Client: The target is an ASCH domain-containing protein from Bacillales.

Target sequence: MKKNYLEKGYDMLPHKTCSVDRLITLSQDIQRVLEGKKTSTRRHGRYADPGEIMILRGKKFEIYKVYRQALRELTEEQAQSEGFANLNEYKDYILSIHPGLTWNPEAKVWVHEFRPLEE

Starting minibinder: QSRIERRKFFDLIDERGDPPAYDVLAMAFNSIGLTTEQVENLTVLELKKSPELVEAGMKAIAGYLENNKDIDAQTRRSFEYWYDFIKALGQ

Predicted starting complex, target first:
Amino acid sequence: MKKNYLEKGYDMLPHKTCSVDRLITLSQDIQRVLEGKKTSTRRHGRYADPGEIMILRGKKFEIYKVYRQALRELTEEQAQSEGFANLNEYKDYILSIHPGLTWNPEAKVWVHEFRPLEE
Amino acid sequence: QSRIERRKFFDLIDERGDPPAYDVLAMAFNSIGLTTEQVENLTVLELKKSPELVEAGMKAIAGYLENNKDIDAQTRRSFEYWYDFIKALGQ
């Protein structure tokens, strides 16, 4: 499989699986970002390189950090950055939008951290 | 035809640009015990030969669509495409 080594000029960058436009699509997730409660999101695919701009309801957010994490590595602070009070609430939310699925601690996800650009 | 079967299933989703389908299906396969490496390396042929994976993929998409009815039309079409693709493999 060929990698696009011309983007950013770095040797071992993994291929993106999607574009930043699709990073956050559920209305309740978008609302958490717009309210300032959510500053990160987790996807099985990689949707952005650092520096890319996400636009939600006309507001701009910069993706400033992207990394991979196993679900067992989630911390309480990271659940708070997802917009939830604690890990159990975050896990319960994720399972609520995926009925019938179970939590696999060994699953790996891409974490995308972002901050508002306005002002 | 046989060339498609040697392809990694998730690479096909990536090439089509269908990110919601990628996430839902990867989570579904993780949910029934596959590691992320197993998910990423799963070939179309291996999926075709596994009734458990075919069923898991179809159920995950159907469940997501039933539970999340306010998704945009593009996302719905993406899920319907991959639901039909997996269903055809299992027949």

Consultant: All structures and binding outcomes here are computed predictions, not laboratory measurements.

Client: The first trial changes binder Ala26 to Thr and Met27 to Gln. Both original residues touch target His44, and Met27 also meets Ile94, His98 and Leu101. What happens?

Consultant: Predicted binding is much weaker, and the binder has no reliable placement. A polar amide may suit that largely nonpolar patch poorly, but the two edits cannot be judged separately. The starting design remains the reference, our running best.

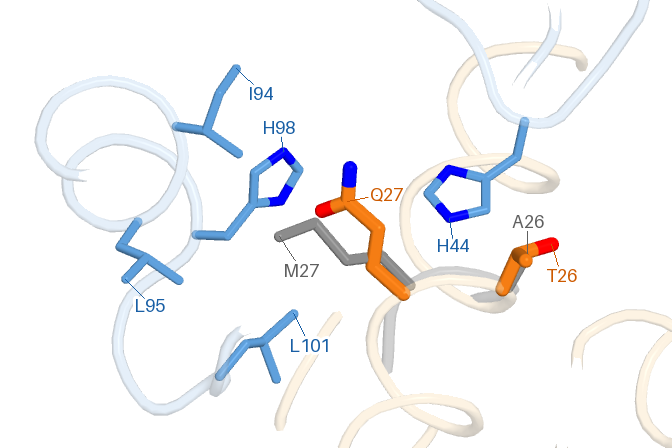
Ala26 to Thr and Met27 to Gln are overlaid on the reference pose, old side chains gray and new ones orange, with target His44, Ile94, His98 and Leu101 in blue. The close-ups each come from a single predicted structure, whose polar contacts are dashed; the text follows the consensus of the predictions, so the two can differ.

Client: What about binder Thr36 to Trp with Asn68 to Phe? The originals hydrogen-bond to the target backbone at Lys108 and Ile97, respectively.

Consultant: This is a far poorer predicted binder, with no dependable pose. Swapping small hydrogen-bonding groups for bulky rings could be costly at either site.

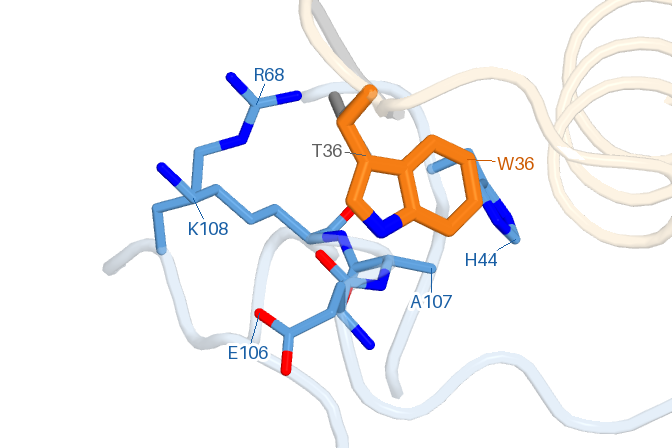
Thr36 to Trp is overlaid on the reference pose near target Arg68, Ala107 and Lys108.

Client: And binder Met27 to Lys alone, against target His44, Ile94, His98 and Leu101?

Consultant: The modelled interface deteriorates sharply, and the binder's placement becomes uncertain. Lysine is long and flexible like methionine, so the likely problem is burying its charge.

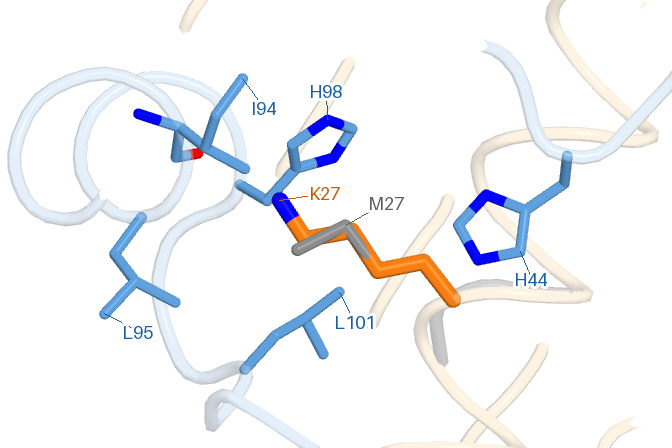
Met27 to Lys is overlaid on the reference pose among target His44, Ile94, His98 and Leu101.

Client: Next come binder Asp14 to Arg and Glu37 to Gln. Asp14, in helix 1, rests against target Thr17, while Glu37 has no consistent target contact.

Consultant: Predicted binding is stronger, and both edits enter the reference. Arg14 extends along target His15, Lys16 and Thr17, while Gln37 still lacks a steady partner. Arginine's reach may help, as may the reduced negative charge, but neither edit is tested alone.

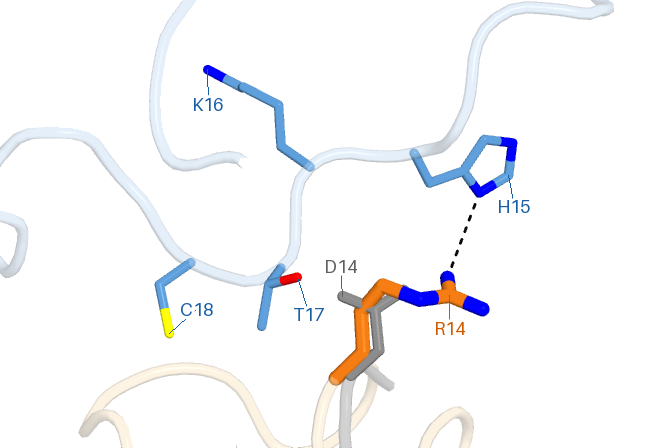
Asp14 to Arg appears beside target His15, Lys16 and Thr17.

Client: How does binder Pro20 to Glu with Val39 to Ile fare? Pro20 grazes target Tyr47, and Val39 has no stable target contact.

Consultant: The pair is predicted to impair binding greatly and is dropped. Glu20 forms a salt bridge with target Arg22, yet binder Tyr22, Asp23 and Asn68 lose packing against target Gly45, His44 and Leu26, respectively. Either edit might shift the binder enough to outweigh the new charge pair.

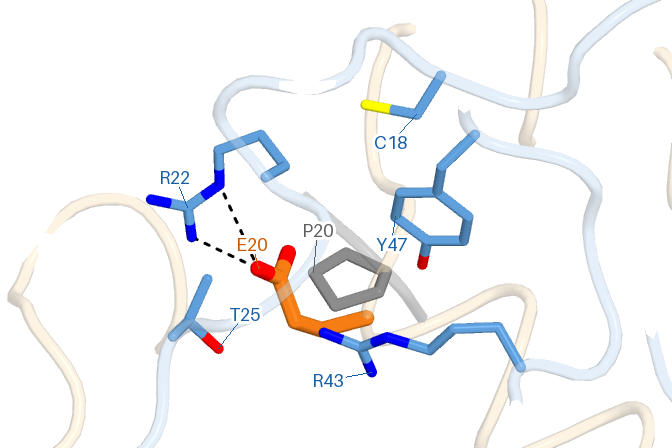
Pro20 to Glu is shown with target Arg22, Arg43 and Tyr47.

Client: What of binder Met27 to Phe, in helix 2, facing target His44, Ile94, His98 and Leu101?

Consultant: The modelled interface improves, so Phe27 joins the reference. It touches the same four residues, suggesting that a rigid aromatic ring fills this patch more snugly. Nearby, binder Asp23 trades a hydrogen bond to the backbone of target His44 for one to Gly45.

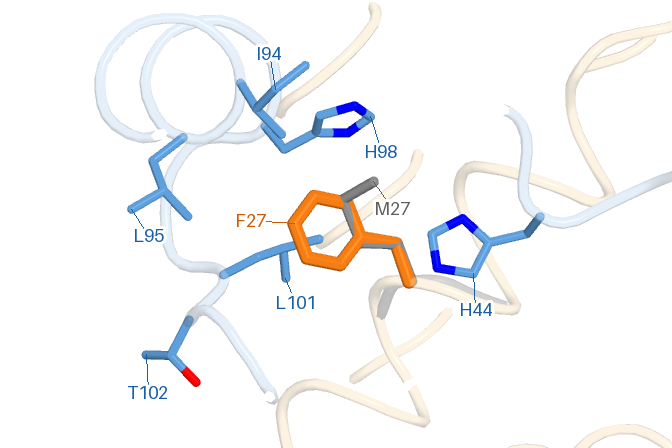
Met27 to Phe sits among target His44, Ile94, His98 and Leu101.

Client: Binder Val24 only brushes target His98 and Leu101. What does Val24 to Leu do?

Consultant: Predicted binding is about the same, and Val24 stays. Leucine also just skims those residues, so its extra carbon seems to add little useful packing.

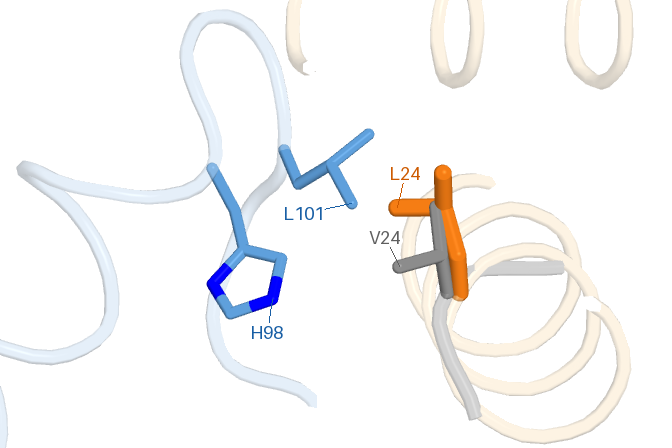
Val24 to Leu is drawn beside target His98 and Leu101.

Client: Then binder Asp23 to Glu? The aspartate lies against target His44, forms a salt bridge with Arg43, and hydrogen-bonds to Tyr47 and the Gly45 backbone.

Consultant: That gives a poorer predicted binder, so the reference keeps Asp23. Glutamate makes several hydrogen bonds but loses the salt bridge, and another between binder Asp72 and target Arg22 also disappears. With charge unchanged, the added length probably misplaces the carboxylate.

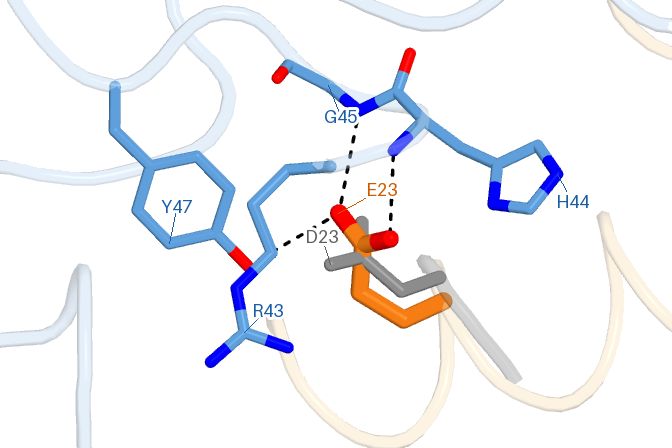
Asp23 to Glu is shown with target Arg43, His44, Gly45 and Tyr47.

Client: Binder Pro19, in helix 2, lightly touches target Cys18 and Tyr47. What follows from Pro19 to Gly?

Consultant: This edit is predicted to improve binding and is carried forward. The Gly19 backbone hydrogen-bonds to target Tyr47 and to the backbone of Thr17. Unlike proline, glycine has a backbone NH and no side chain, which plausibly allows the closer pairing.

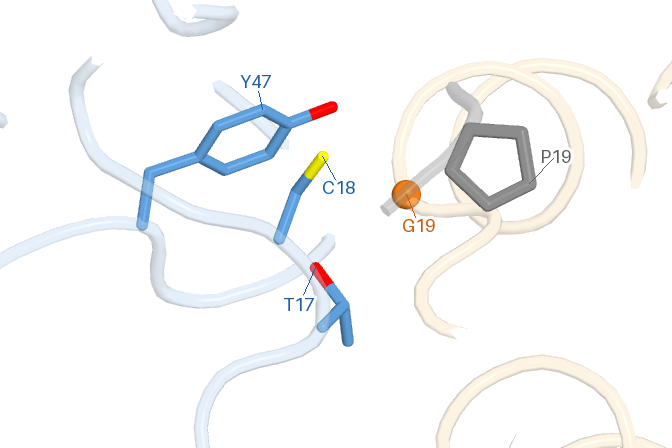
Pro19 to Gly appears near target Thr17, Cys18 and Tyr47, with the old binder overlaid on the new pose.

Client: And binder Asp70 to Ser? This loop aspartate hydrogen-bonds to both the backbone and side chain of target Ser27.

Consultant: The modelled interface holds level, and Asp70 remains. Serine keeps only the bond to the backbone, suggesting that the other contributes little.

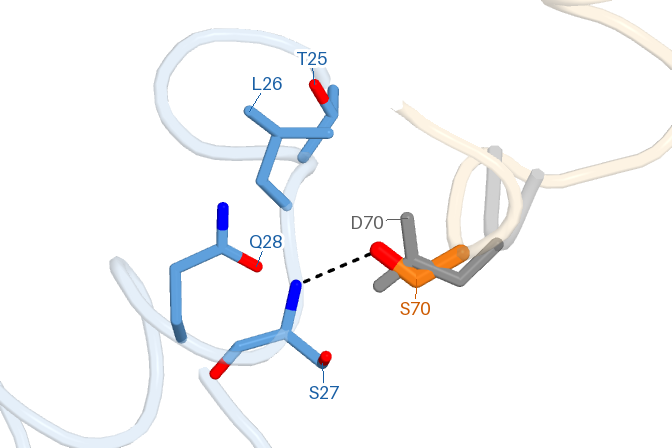
Asp70 to Ser is drawn near target Leu26, Ser27 and Gln28.

Client: Binder Asn30 hydrogen-bonds to target His44, touches Ala107, and bonds through its backbone to Asn104. How about Asn30 to Ser?

Consultant: Predicted binding hardly moves, and the reference stands. Of those contacts only the bond to target Asn104 survives, so the asparagine side chain appears dispensable.

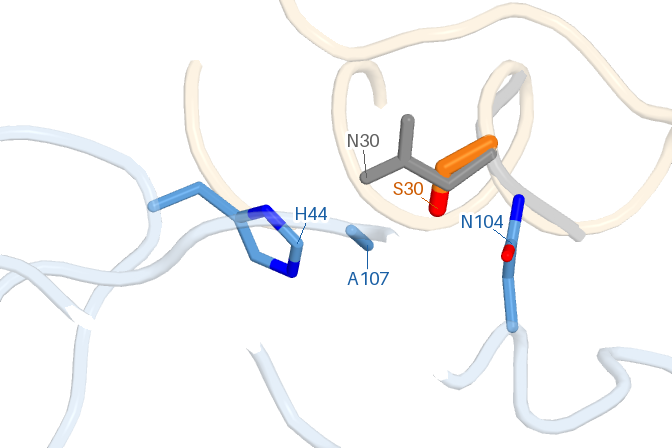
Asn30 to Ser appears with target His44, Asn104 and Ala107.

Client: What about binder Tyr22 to Arg, where the ring lies against target Thr17, His44 and Gly45?

Consultant: It is a comparable predicted binder, and Tyr22 is retained. Arginine touches only target Thr17, and binder Arg14, Gly19 and Asp23 each lose a hydrogen bond. The contacts do not explain why this costs so little.

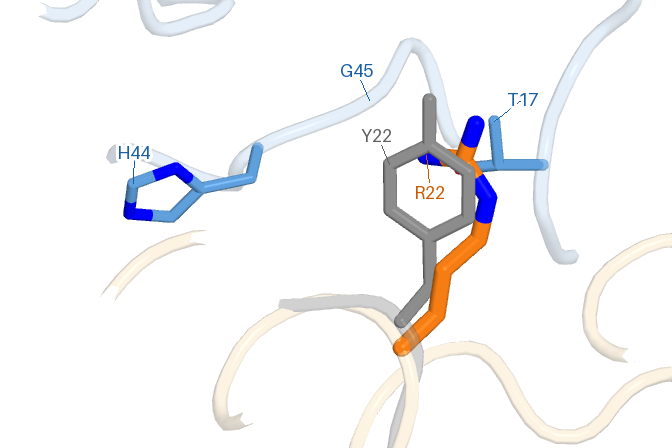
Tyr22 to Arg is shown beside target Thr17, His44 and Gly45.

Client: Now binder Phe27 to Ile with Ile71 to Phe. Phe27 contacts target His44, Ile94, His98 and Leu101, while Ile71, in a loop, just reaches target Leu26.

Consultant: Predicted binding is weaker, and neither edit is kept. Phe71 settles against target Leu26, but Ile27 misses target Ile94, and binder Ala28 loses contact with target Leu101. The shorter, branched side chain may underfill the patch, though Phe71 could share the blame.

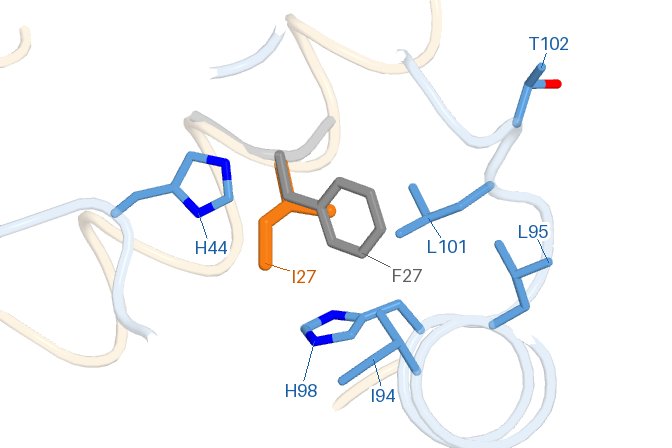
Phe27 to Ile sits among target His44, Ile94, His98 and Leu101.

Client: And binder Asp18 to Glu with Tyr64 to Met? Asp18 grazes target Thr17, and Tyr64 leans on target His98.

Consultant: There is no appreciable change in predicted binding, so the reference stays. Both replacements keep those contacts, suggesting that methionine can stand in for the ring here.

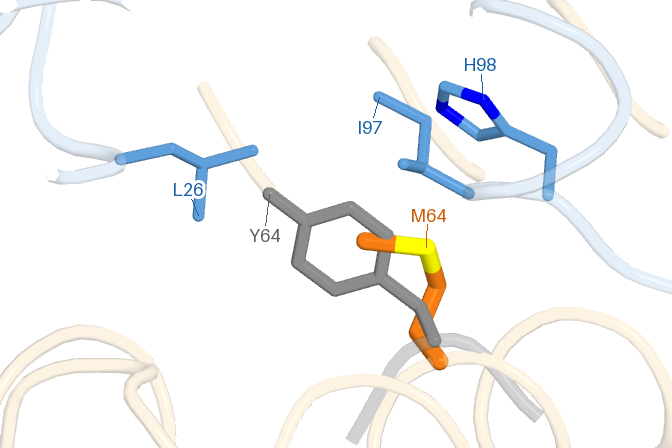
Tyr64 to Met is drawn with target Leu26, Ile97 and His98.

Client: What happens with binder Arg14 to Ser and Gly17 to Glu? Arg14 spans target His15 to Thr17 and hydrogen-bonds to the His15 backbone. Gly17 skims target Thr17, Cys18 and Arg22.

Consultant: Predicted binding is similar, and the edits are left out. Ser14 touches only target Thr17, while Glu17 stays at the fringe. Unless the edits offset each other, arginine's extra contacts seem to matter less than the Asp14 to Arg trial suggests. Removing negative charge at binder position 14 or 37 could also explain that earlier gain.

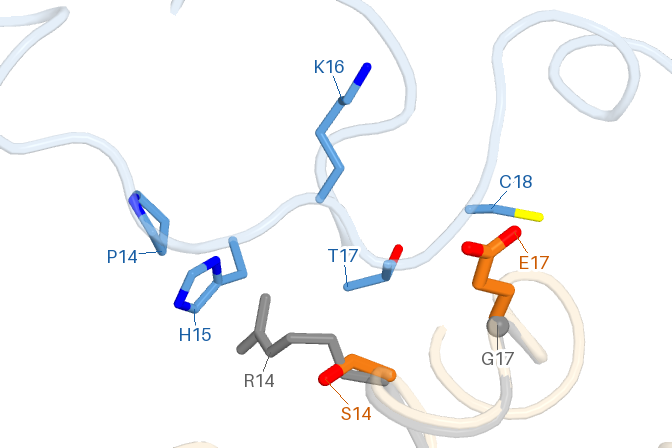
Arg14 to Ser and Gly17 to Glu appear near target His15, Lys16, Thr17 and Cys18.

Client: Binder Gly63, in helix 5, makes glancing contact with target Pro99. What does Gly63 to Trp do?

Consultant: The modelled interface is about as good as before, and Gly63 stays. Tryptophan lies across target Pro99, Gly100 and Leu101, so there seems to be room, but added contact need not strengthen predicted binding.

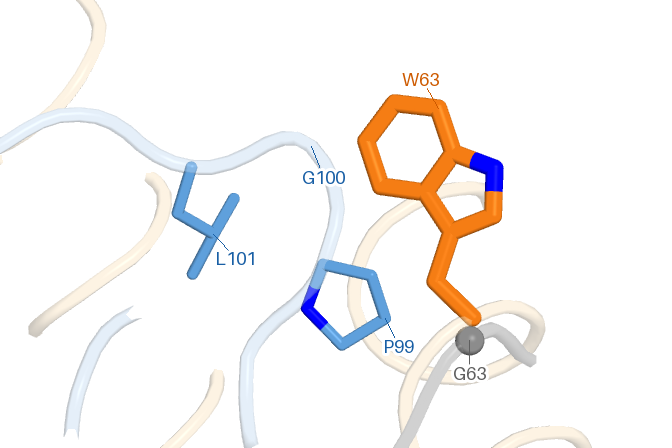
Gly63 to Trp is shown beside target Pro99, Gly100 and Leu101.

Client: Which design ranks best overall?

Consultant: The one carrying Asp14 to Arg, Pro19 to Gly, Met27 to Phe and Glu37 to Gln. It is a far better predicted binder than the start, with a confidently modelled interface.

Final sequence: QSRIERRKFFDLIRERGDGPAYDVLAFAFNSIGLTTQQVENLTVLELKKSPELVEAGMKAIAGYLENNKDIDAQTRRSFEYWYDFIKALGQ

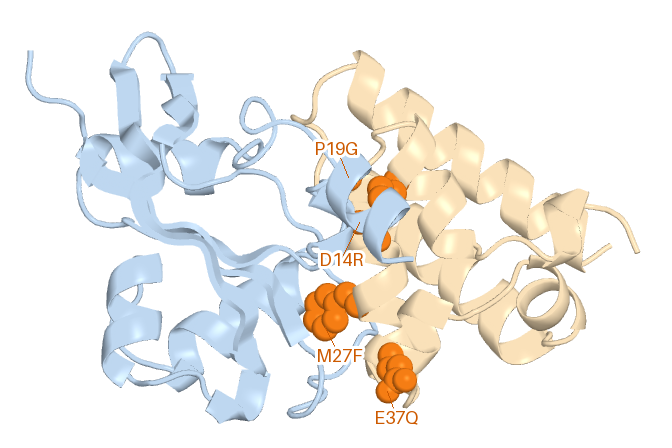
The final complex shows the target in pale blue and the binder in pale orange, with side chains that differ from the start as orange spheres.

Client: So what does this target want from a binder?

Consultant: The predictions favor an interface centered on binder helix 2. Position 27 prefers a large hydrophobic side chain against target His44, Ile94, His98 and Leu101, with phenylalanine the best tried. Position 23 prefers the short carboxylate of aspartate, paired with target Arg43, and glycine at 19 allows backbone pairing with target Thr17.

Arg14 and Gln37 are favored as a pair, although arginine itself appears replaceable. Binder positions 22, 24, 30, 63, 64 and 70 accept the substitutions tried without clear gain.

The predictions argue against lysine at 27 and a longer acid at 23. Paired edits, where the blame is less certain, also caution against Thr26 with Gln27, Ile27 with Phe71, Glu20 with Ile39, and bulky aromatics in place of the hydrogen-bonding Thr36 and Asn68.